User: The target is the large ribosomal subunit protein uL23 from unclassified Candidatus Dependentiae, possibly just one domain of it.

Target sequence: MELNIYDIIKRPVITSKSIELYKKLGKITLEVHTSANKTMIKDAVEKIWAVKVAGVGVVNLEGKVKTFARRDFKSSDRKKAIITLKQGYKIEIPGMLETMGAVESAGVEKEDN

Starting antibody Fv: VH: EVQLQQSGPVLVKPGASVKISCKASGYTFTSYYMHWVRQSNGKSLEWIGRIYPGSGNASYKHNFKDKASLTVDKSSSTAYMELHSLTSEDSAVYYCARLALNYWGQGTTLTVSS VL: QAVVTQESALTTSPGETVTLTCRSSTGAVTYFHFENWVQEKPDHLFTGLIAGTSVRLPGVPARFSGSLIGDKAALTITGAQTEDEAIYFCALRYGVPTVFGGGTKLTVL

Modelled complex:
Amino acid sequence: MELNIYDIIKRPVITSKSIELYKKLGKITLEVHTSANKTMIKDAVEKIWAVKVAGVGVVNLEGKVKTFARRDFKSSDRKKAIITLKQGYKIEIPGMLETMGAVESAGVEKEDN
Amino acid sequence: EVQLQQSGPVLVKPGASVKISCKASGYTFTSYYMHWVRQSNGKSLEWIGRIYPGSGNASYKHNFKDKASLTVDKSSSTAYMELHSLTSEDSAVYYCARLALNYWGQGTTLTVSS
Amino acid sequence: QAVVTQESALTTSPGETVTLTCRSSTGAVTYFHFENWVQEKPDHLFTGLIAGTSVRLPGVPARFSGSLIGDKAALTITGAQTEDEAIYFCALRYGVPTVFGGGTKLTVL
Repeated sequence: MELNIYDIIKRPVITSKSIELYKKLGKITLEVHTSANKTMIKDAVEKIWAVKVAGVGVVNLEGKVKTFARRDFKSSDRKKAIITLKQGYKIEIPGMLETMGAVESAGVEKEDN
Repeated sequence: EVQLQQSGPVLVKPGASVKISCKASGYTFTSYYMHWVRQSNGKSLEWIGRIYPGSGNASYKHNFKDKASLTVDKSSSTAYMELHSLTSEDSAVYYCARLALNYWGQGTTLTVSS
Repeated sequence: QAVVTQESALTTSPGETVTLTCRSSTGAVTYFHFENWVQEKPDHLFTGLIAGTSVRLPGVPARFSGSLIGDKAALTITGAQTEDEAIYFCALRYGVPTVFGGGTKLTVL
């Protein structure tokens, strides 16, 4: 499998759980290519953001079976990575920062989960 | 709220060095990257580099690695950019910024004139 | 080396909807480019409008919105006003560095 490092990291996962992990433990949750292993993910994150990674956890998410035109199909599998950075490093994701930098008592601008 | 207050305008001769300051308030200075950007006359903005004040780790655009040096003073919540071996091509307005949240200092005009 | 491209100028009228675009030379603009939109008024007054594609900064009027449209980042002004006449820069993050577009001069007549 030949993957560009920019093809390995797909999108940030922004949910109440991932924001809590980010705030409390400094962990970053990303959707990654299903063929990427921990070493590939670590190398991509370190090269893209010029950081040092202390750990990578992966979660494989099996696709769901769907029916279309009287035939069963399985939706695409997905993979998440939970990234722990070494002390002194940070990756700033605006959607995770908005509650810390823009919060007033009356309002918080929210993104989709 | 978040304020980034920069030092005043500077007029210097070619070959000099200058140090521009950016005093931050309204947030935890050590927890967020500080970026530096410049705008030359009639040109788009150029990213110079960033520093993480908690560790002092800095990263630079390749063409600025020998031109700029980024430092911080945690006790005063102040970021600094020192510019070296100035030429007239370095005349620009220089900004400190928190780019992830799109907050900008007011800019520091640097004029390099013989 | 990435290049970010914007319209050099656009003209609109009060009350009209106008969309400014921001294209990356590396391909489609993605969520990891964390698009920023900055307004520049004549005295080097920089005001951040949008961070991270769609986050509107405090105090920014609701008529400003950021999005991804097709392969591009976009700033939409719904119901433009005369005070919106300004230069608008987009910025895309490529991991560590940020690359700015050349700016769009918006004229409101």

Where is the site?

Expert: It spans the target's Ile9 to Pro12, mostly strand, a helix end at Trp49, and a loop around Lys90 and Glu92. All structures and outcomes here are computed, with no experimental confirmation. Antibody residues are marked VH or VL and numbered sequentially along each chain; unmarked residues are the target's.

User: What does VH Y32F + VL F32K + VL S54E do?

Expert: VH Tyr32 touches Leu97, VL Phe32 lies against Ile9 to Pro12, Leu30 and Trp49, and VL Ser54 has no regular partner. The modelled interaction gets much weaker, and the mutant cannot be placed reliably. Lysine beside Lys10 and Arg11 may be repelled, though no substitution is isolated.

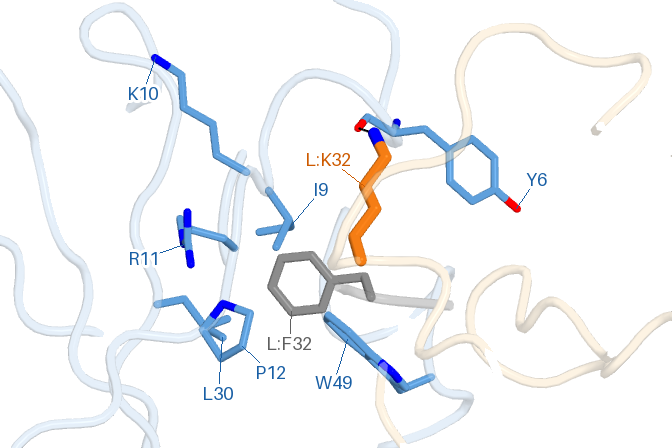
VL F32K, old side chain gray and new orange, with target residues including Lys10, Arg11 and Trp49 in blue. Here and below, any dashes link polar atoms that lie close in one sampled model; a bond that most other predictions lack is treated as absent in the text.

User: And VH Y32L + VL F34K?

Expert: VH Tyr32 meets Leu97, while VL Phe34 in CDR-L1 rests on Ile93 and Pro94. The pair is predicted to be severely damaging. No dependable arrangement emerges, perhaps because a charge suits that nonpolar patch poorly.

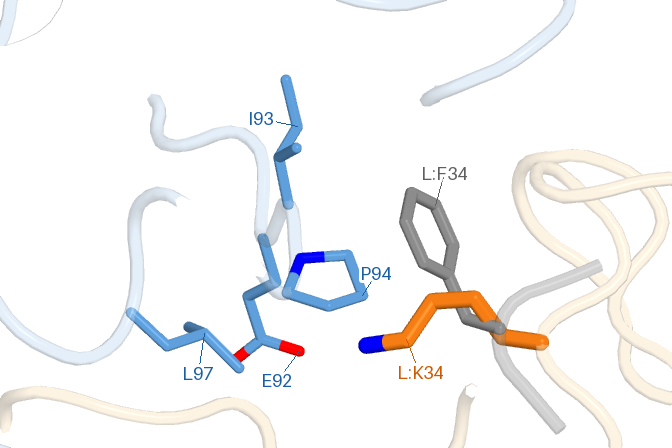
VL F34K with target Ile93 and Pro94.

User: What about VH Y52F + VL S54N?

Expert: VH Tyr52 in CDR-H2 contacts Gly88 and Lys90; VL Ser54 has no lasting contact. This is predicted to be neutral, so the starting design stays. Phenylalanine still meets Lys90, suggesting the hydroxyl is dispensable, although both it and VH Ser55 lose Gly88.

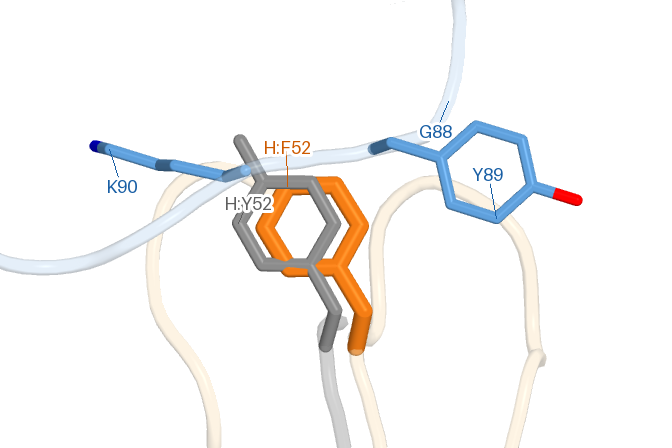
VH Y52F with target Gly88, Tyr89 and Lys90.

User: How does VH Y32L + VH S59W + VL R93M fare?

Expert: VH Tyr32 touches Leu97, VH Ser59 lacks a steady partner, and VL Arg93 hydrogen-bonds to the Glu92 backbone. The modelled interaction gets stronger, making this the best design so far. VH Leu32 reaches Lys90, Glu92 and Leu97, and VH Trp59 meets Ala50. VL Met93 loses the bond, while neighbouring VL Tyr94 gains Tyr6 and Ile48. Broader packing may help, but the credit cannot be divided.

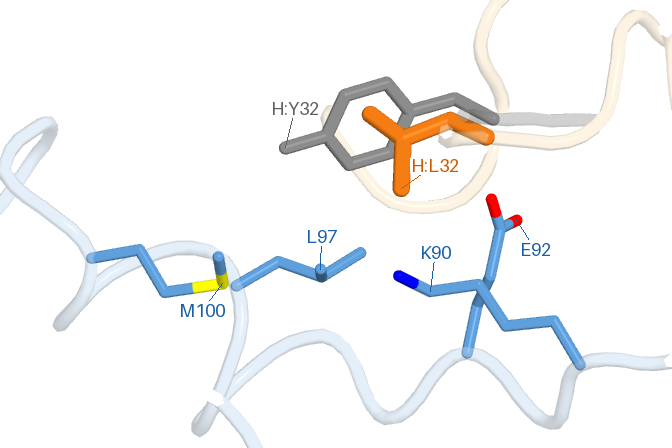
VH Y32L with target Lys90, Glu92 and Leu97.

User: What if VL A51R is added?

Expert: This framework alanine only grazes Glu98. The substitution is predicted to be highly deleterious, leaving no trustworthy placement. Despite the nearby acid, there may be too little room for arginine.

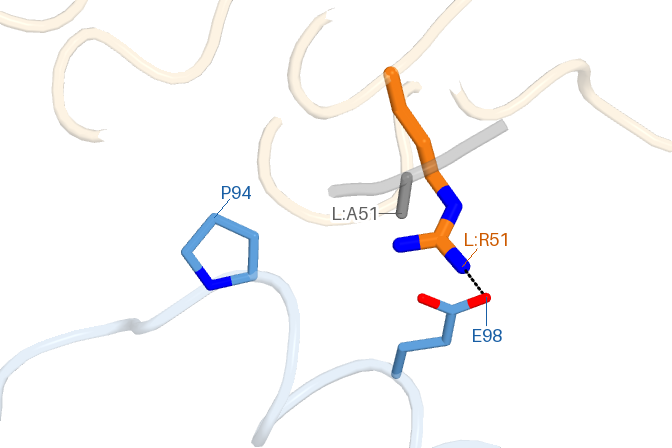
VL A51R with target Pro94 and Glu98.

User: And VL F32I?

Expert: The CDR-L1 phenylalanine currently covers Ile9, Arg11, Pro12 and Trp49. Replacing it is predicted to be beneficial, and the mutant is carried forward. Isoleucine keeps those partners and adds Lys10, while VL Ala51 gains Pro94 and VL Val55 gains Gly95. A smaller hydrophobic group may let VL settle closer.

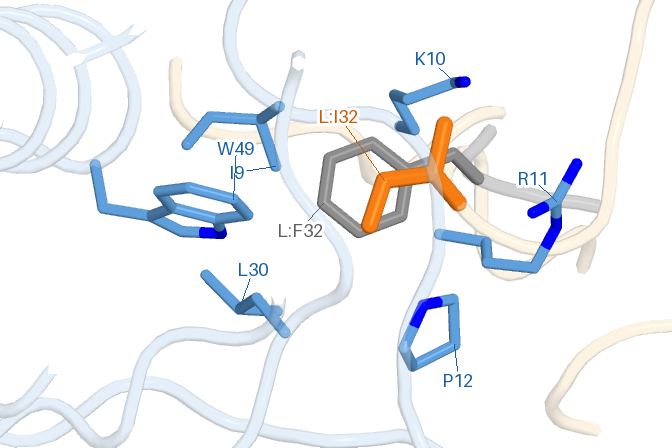
VL F32I with target Ile9 to Pro12 and Trp49.

User: What happens with VH L99W?

Expert: This CDR-H3 leucine just brushes Pro94. The modelled interaction gets weaker. Tryptophan reaches Tyr22, Glu92, Ile93 and Leu97 and hydrogen-bonds to Glu98, but VH Tyr33 loses its backbone bond to Glu92, and VH Arg50 its bonds to Trp49 and Ala50. The bulk seems to displace more useful contacts.

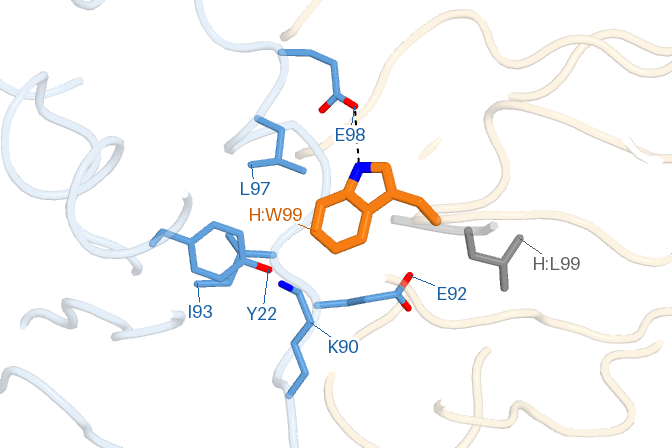
VH L99W with target Tyr22, Glu92 and Glu98, the old binder overlaid on the new pose.

User: And VH L32N + VH W59S?

Expert: VH Leu32 now touches Leu97, and VH Trp59 lies against Ala50. The pair is predicted to be advantageous and becomes the best design so far. VH Asn32 hydrogen-bonds to Lys90, the restored VH Ser59 skims Ala50, and VH Asn57 gains Tyr89, though some bonds elsewhere go. A polar partner for Lys90 plausibly helps, but so might removing tryptophan.

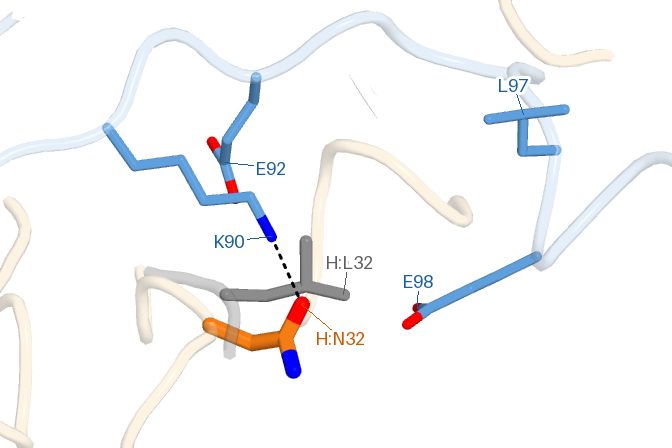
VH L32N with target Lys90, Glu92 and Leu97.

User: What about VH N57I + VL F34Y + VL Y94I?

Expert: VH Asn57 bonds to the Gly88 backbone and touches Tyr89. VL Phe34 contacts Pro12, Ile93 and Pro94, and VL Tyr94 covers Tyr6, Ile48 and Trp49. The modelled interaction gets far weaker. The antibody shifts, VH Ile57 lacks the bond, VL Tyr34 loses Pro12, and VL Ile94 keeps only Ile48. Lost bonding and aromatic coverage may both contribute.

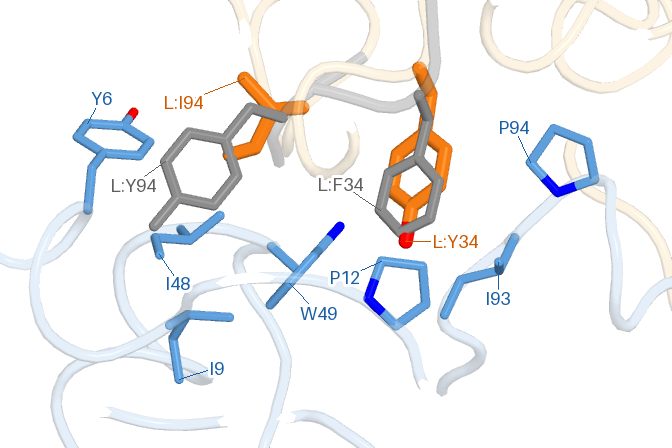
VL F34Y + VL Y94I with target Tyr6, Pro12, Ile48 and Pro94.

User: And VH N57I + VL V96P?

Expert: VH Asn57 bonds to Gly88, and VL Val96 in CDR-L3 shares a backbone hydrogen bond with Ile48. This mutant is predicted to be deleterious. Isoleucine touches Tyr89 and proline meets Trp49 and Ala50, but both bonds disappear. Isoleucine has no polar side chain and proline no backbone NH, which probably explains the cost.

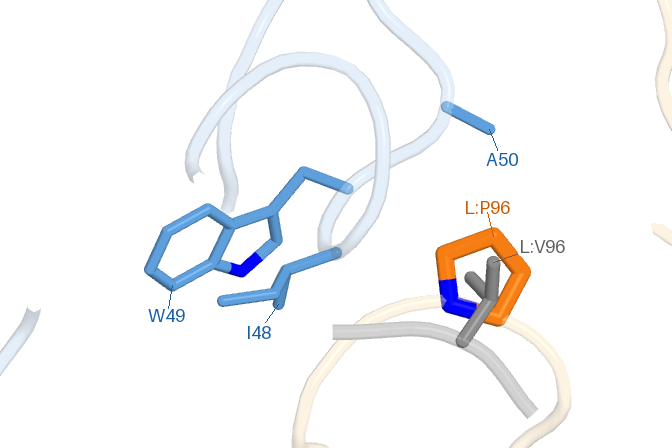
VL V96P with target Ile48, Trp49 and Ala50.

User: What does VH Y33V do?

Expert: This CDR-H1 tyrosine bonds to the Lys90 backbone and lies against Lys90 and Glu92. The substitution is predicted to be very damaging. Valine retains only Glu92, the antibody moves, and VH Asn32 loses its Lys90 bond. Tyrosine's reach and hydroxyl apparently anchor this region.

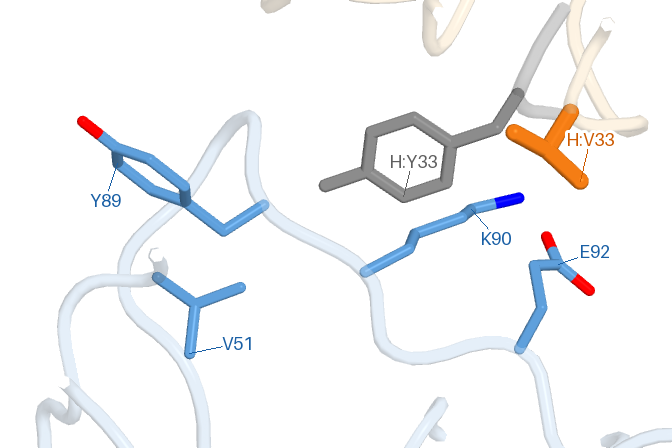
VH Y33V with target Lys90 and Glu92.

User: How about VH Y33N + VH R50P + VH Y52R?

Expert: VH Tyr33 holds Lys90 and Glu92, VH Arg50 bonds to the Trp49 backbone, and VH Tyr52 touches Gly88 and Lys90. The modelled interaction gets much weaker, with no reliable arrangement. Removing both rings around Lys90 is a plausible cause, and proline could also distort VH.

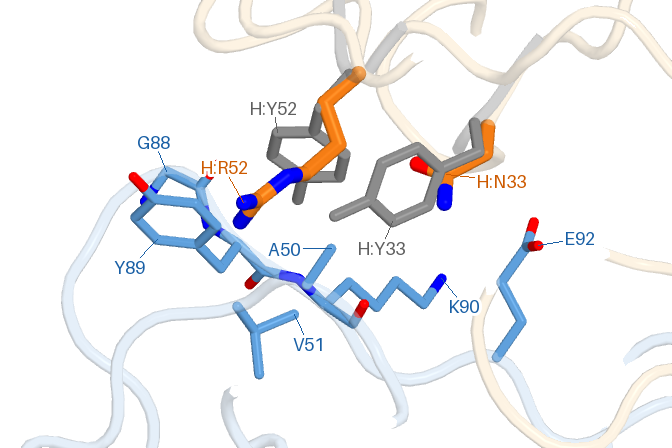
VH Y33N + VH Y52R with target Gly88, Lys90 and Glu92, the mutant overlaid on the earlier design's pose.

User: And VH R50P + VH L101R + VL I32V?

Expert: VH Arg50 bonds to Trp49, VH Leu101 touches Thr99, and VL Ile32 now meets Arg11 and Pro12. The combination is predicted to be strongly deleterious, and its placement is uncertain. Proline, shared with the previous mutant, is a suspect but is not tested alone.

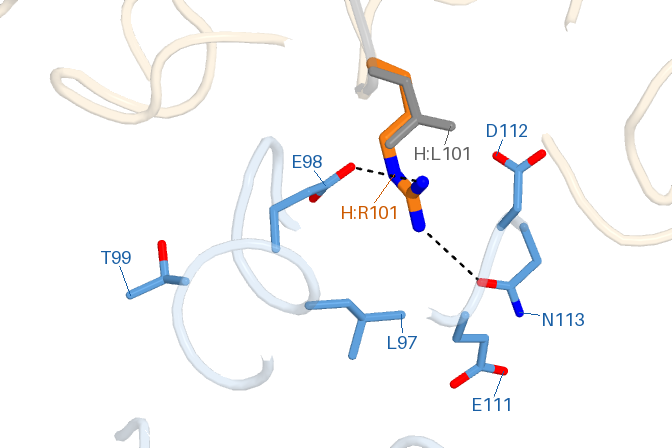
VH L101R with target Leu97, Glu98 and Thr99.

User: What about VH S31D?

Expert: This CDR-H1 serine bonds to Lys90 through its own backbone. Aspartate is predicted to be tolerated, with no clear gain, and is not kept. The bond persists, presumably because it needs no particular side chain.

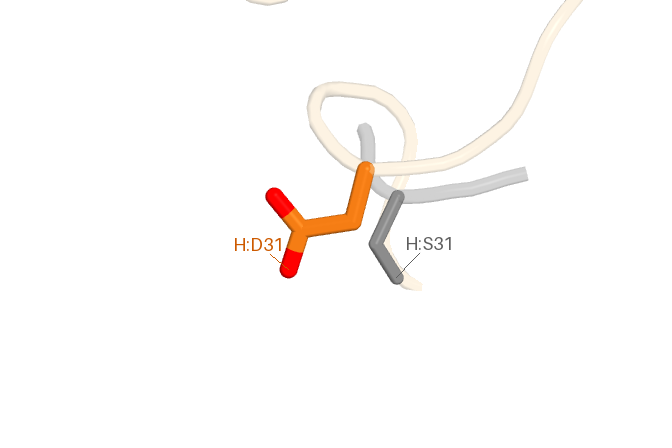
VH S31D, with no target residue close enough to draw.

User: And VH S31E + VL V55G + VL G95M?

Expert: VH Ser31 bonds to Lys90, VL Val55 in CDR-L2 touches the target's Gly95, and VL Gly95 lightly brushes Ile48 and Trp49. The modelled interaction gets far weaker. VH Glu31 keeps the bond, VL Gly55 loses contact, and VL Met95 only grazes Tyr6 and Ile48. The antibody shifts, breaking the bonds from VH His35 to Glu92 and VH Ala100 to Gly95. The VL substitutions seem likelier causes, though neither is isolated.

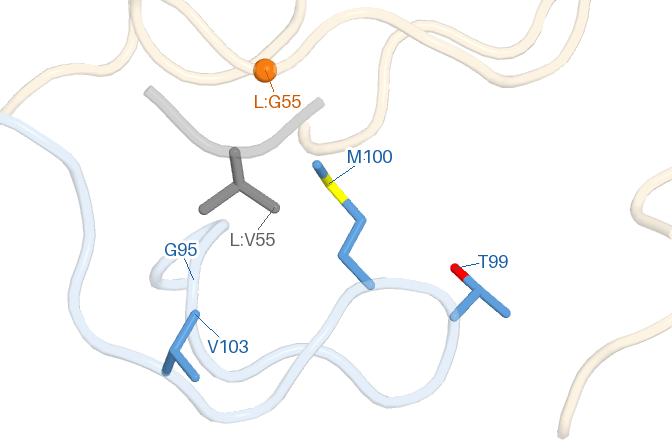
VL V55G with target Gly95 and Thr99.

User: Which design is best overall, and what does this target want?

Expert: The best carries VH Y32N + VL F32I + VL R93M. Its modelled interaction is much stronger than the starting design's, and the interface is predicted with moderate confidence.

Its sequence: VH: EVQLQQSGPVLVKPGASVKISCKASGYTFTSNYMHWVRQSNGKSLEWIGRIYPGSGNASYKHNFKDKASLTVDKSSSTAYMELHSLTSEDSAVYYCARLALNYWGQGTTLTVSS VL: QAVVTQESALTTSPGETVTLTCRSSTGAVTYIHFENWVQEKPDHLFTGLIAGTSVRLPGVPARFSGSLIGDKAALTITGAQTEDEAIYFCALMYGVPTVFGGGTKLTVL

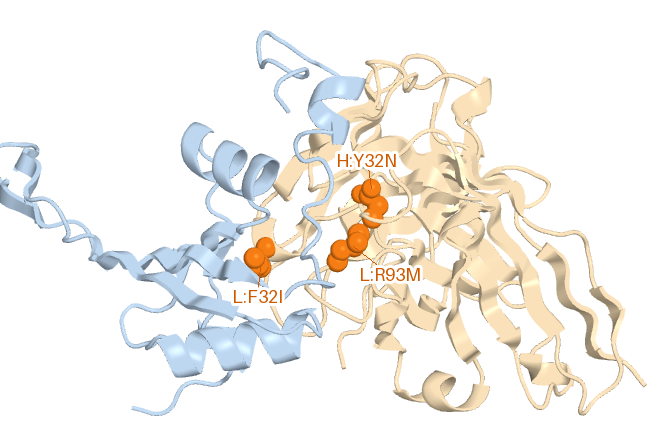
The final complex, target pale blue and binder pale orange, with side chains that differ from the start as orange spheres.

The predictions favor hydrogen bonding along the target's loop from Gly88 to Glu92. Tyrosine at VH 33 has the clearest support, accompanied by polar VH Asn32, VH His35, VH Ser55 and VH Asn57, and an aromatic ring at VH 52. They also favor preserving the bonds from VH Arg50, VH Ala100 and VL Val96 to the target's backbone.

On VL, they favor hydrophobic packing: isoleucine at VL 32 against Arg11 and Pro12, VL Phe34 and VL Met93 by Pro94, and VL Tyr94 over Tyr6, Ile48 and Trp49.

They disfavor a small side chain at VH 33, arginine at VL 51 and tryptophan at VH 99. With less certainty, since these come only in combinations, they also disfavor lysine at VL 32 or VL 34, isoleucine at VH 57, and proline at VH 50 or VL 96.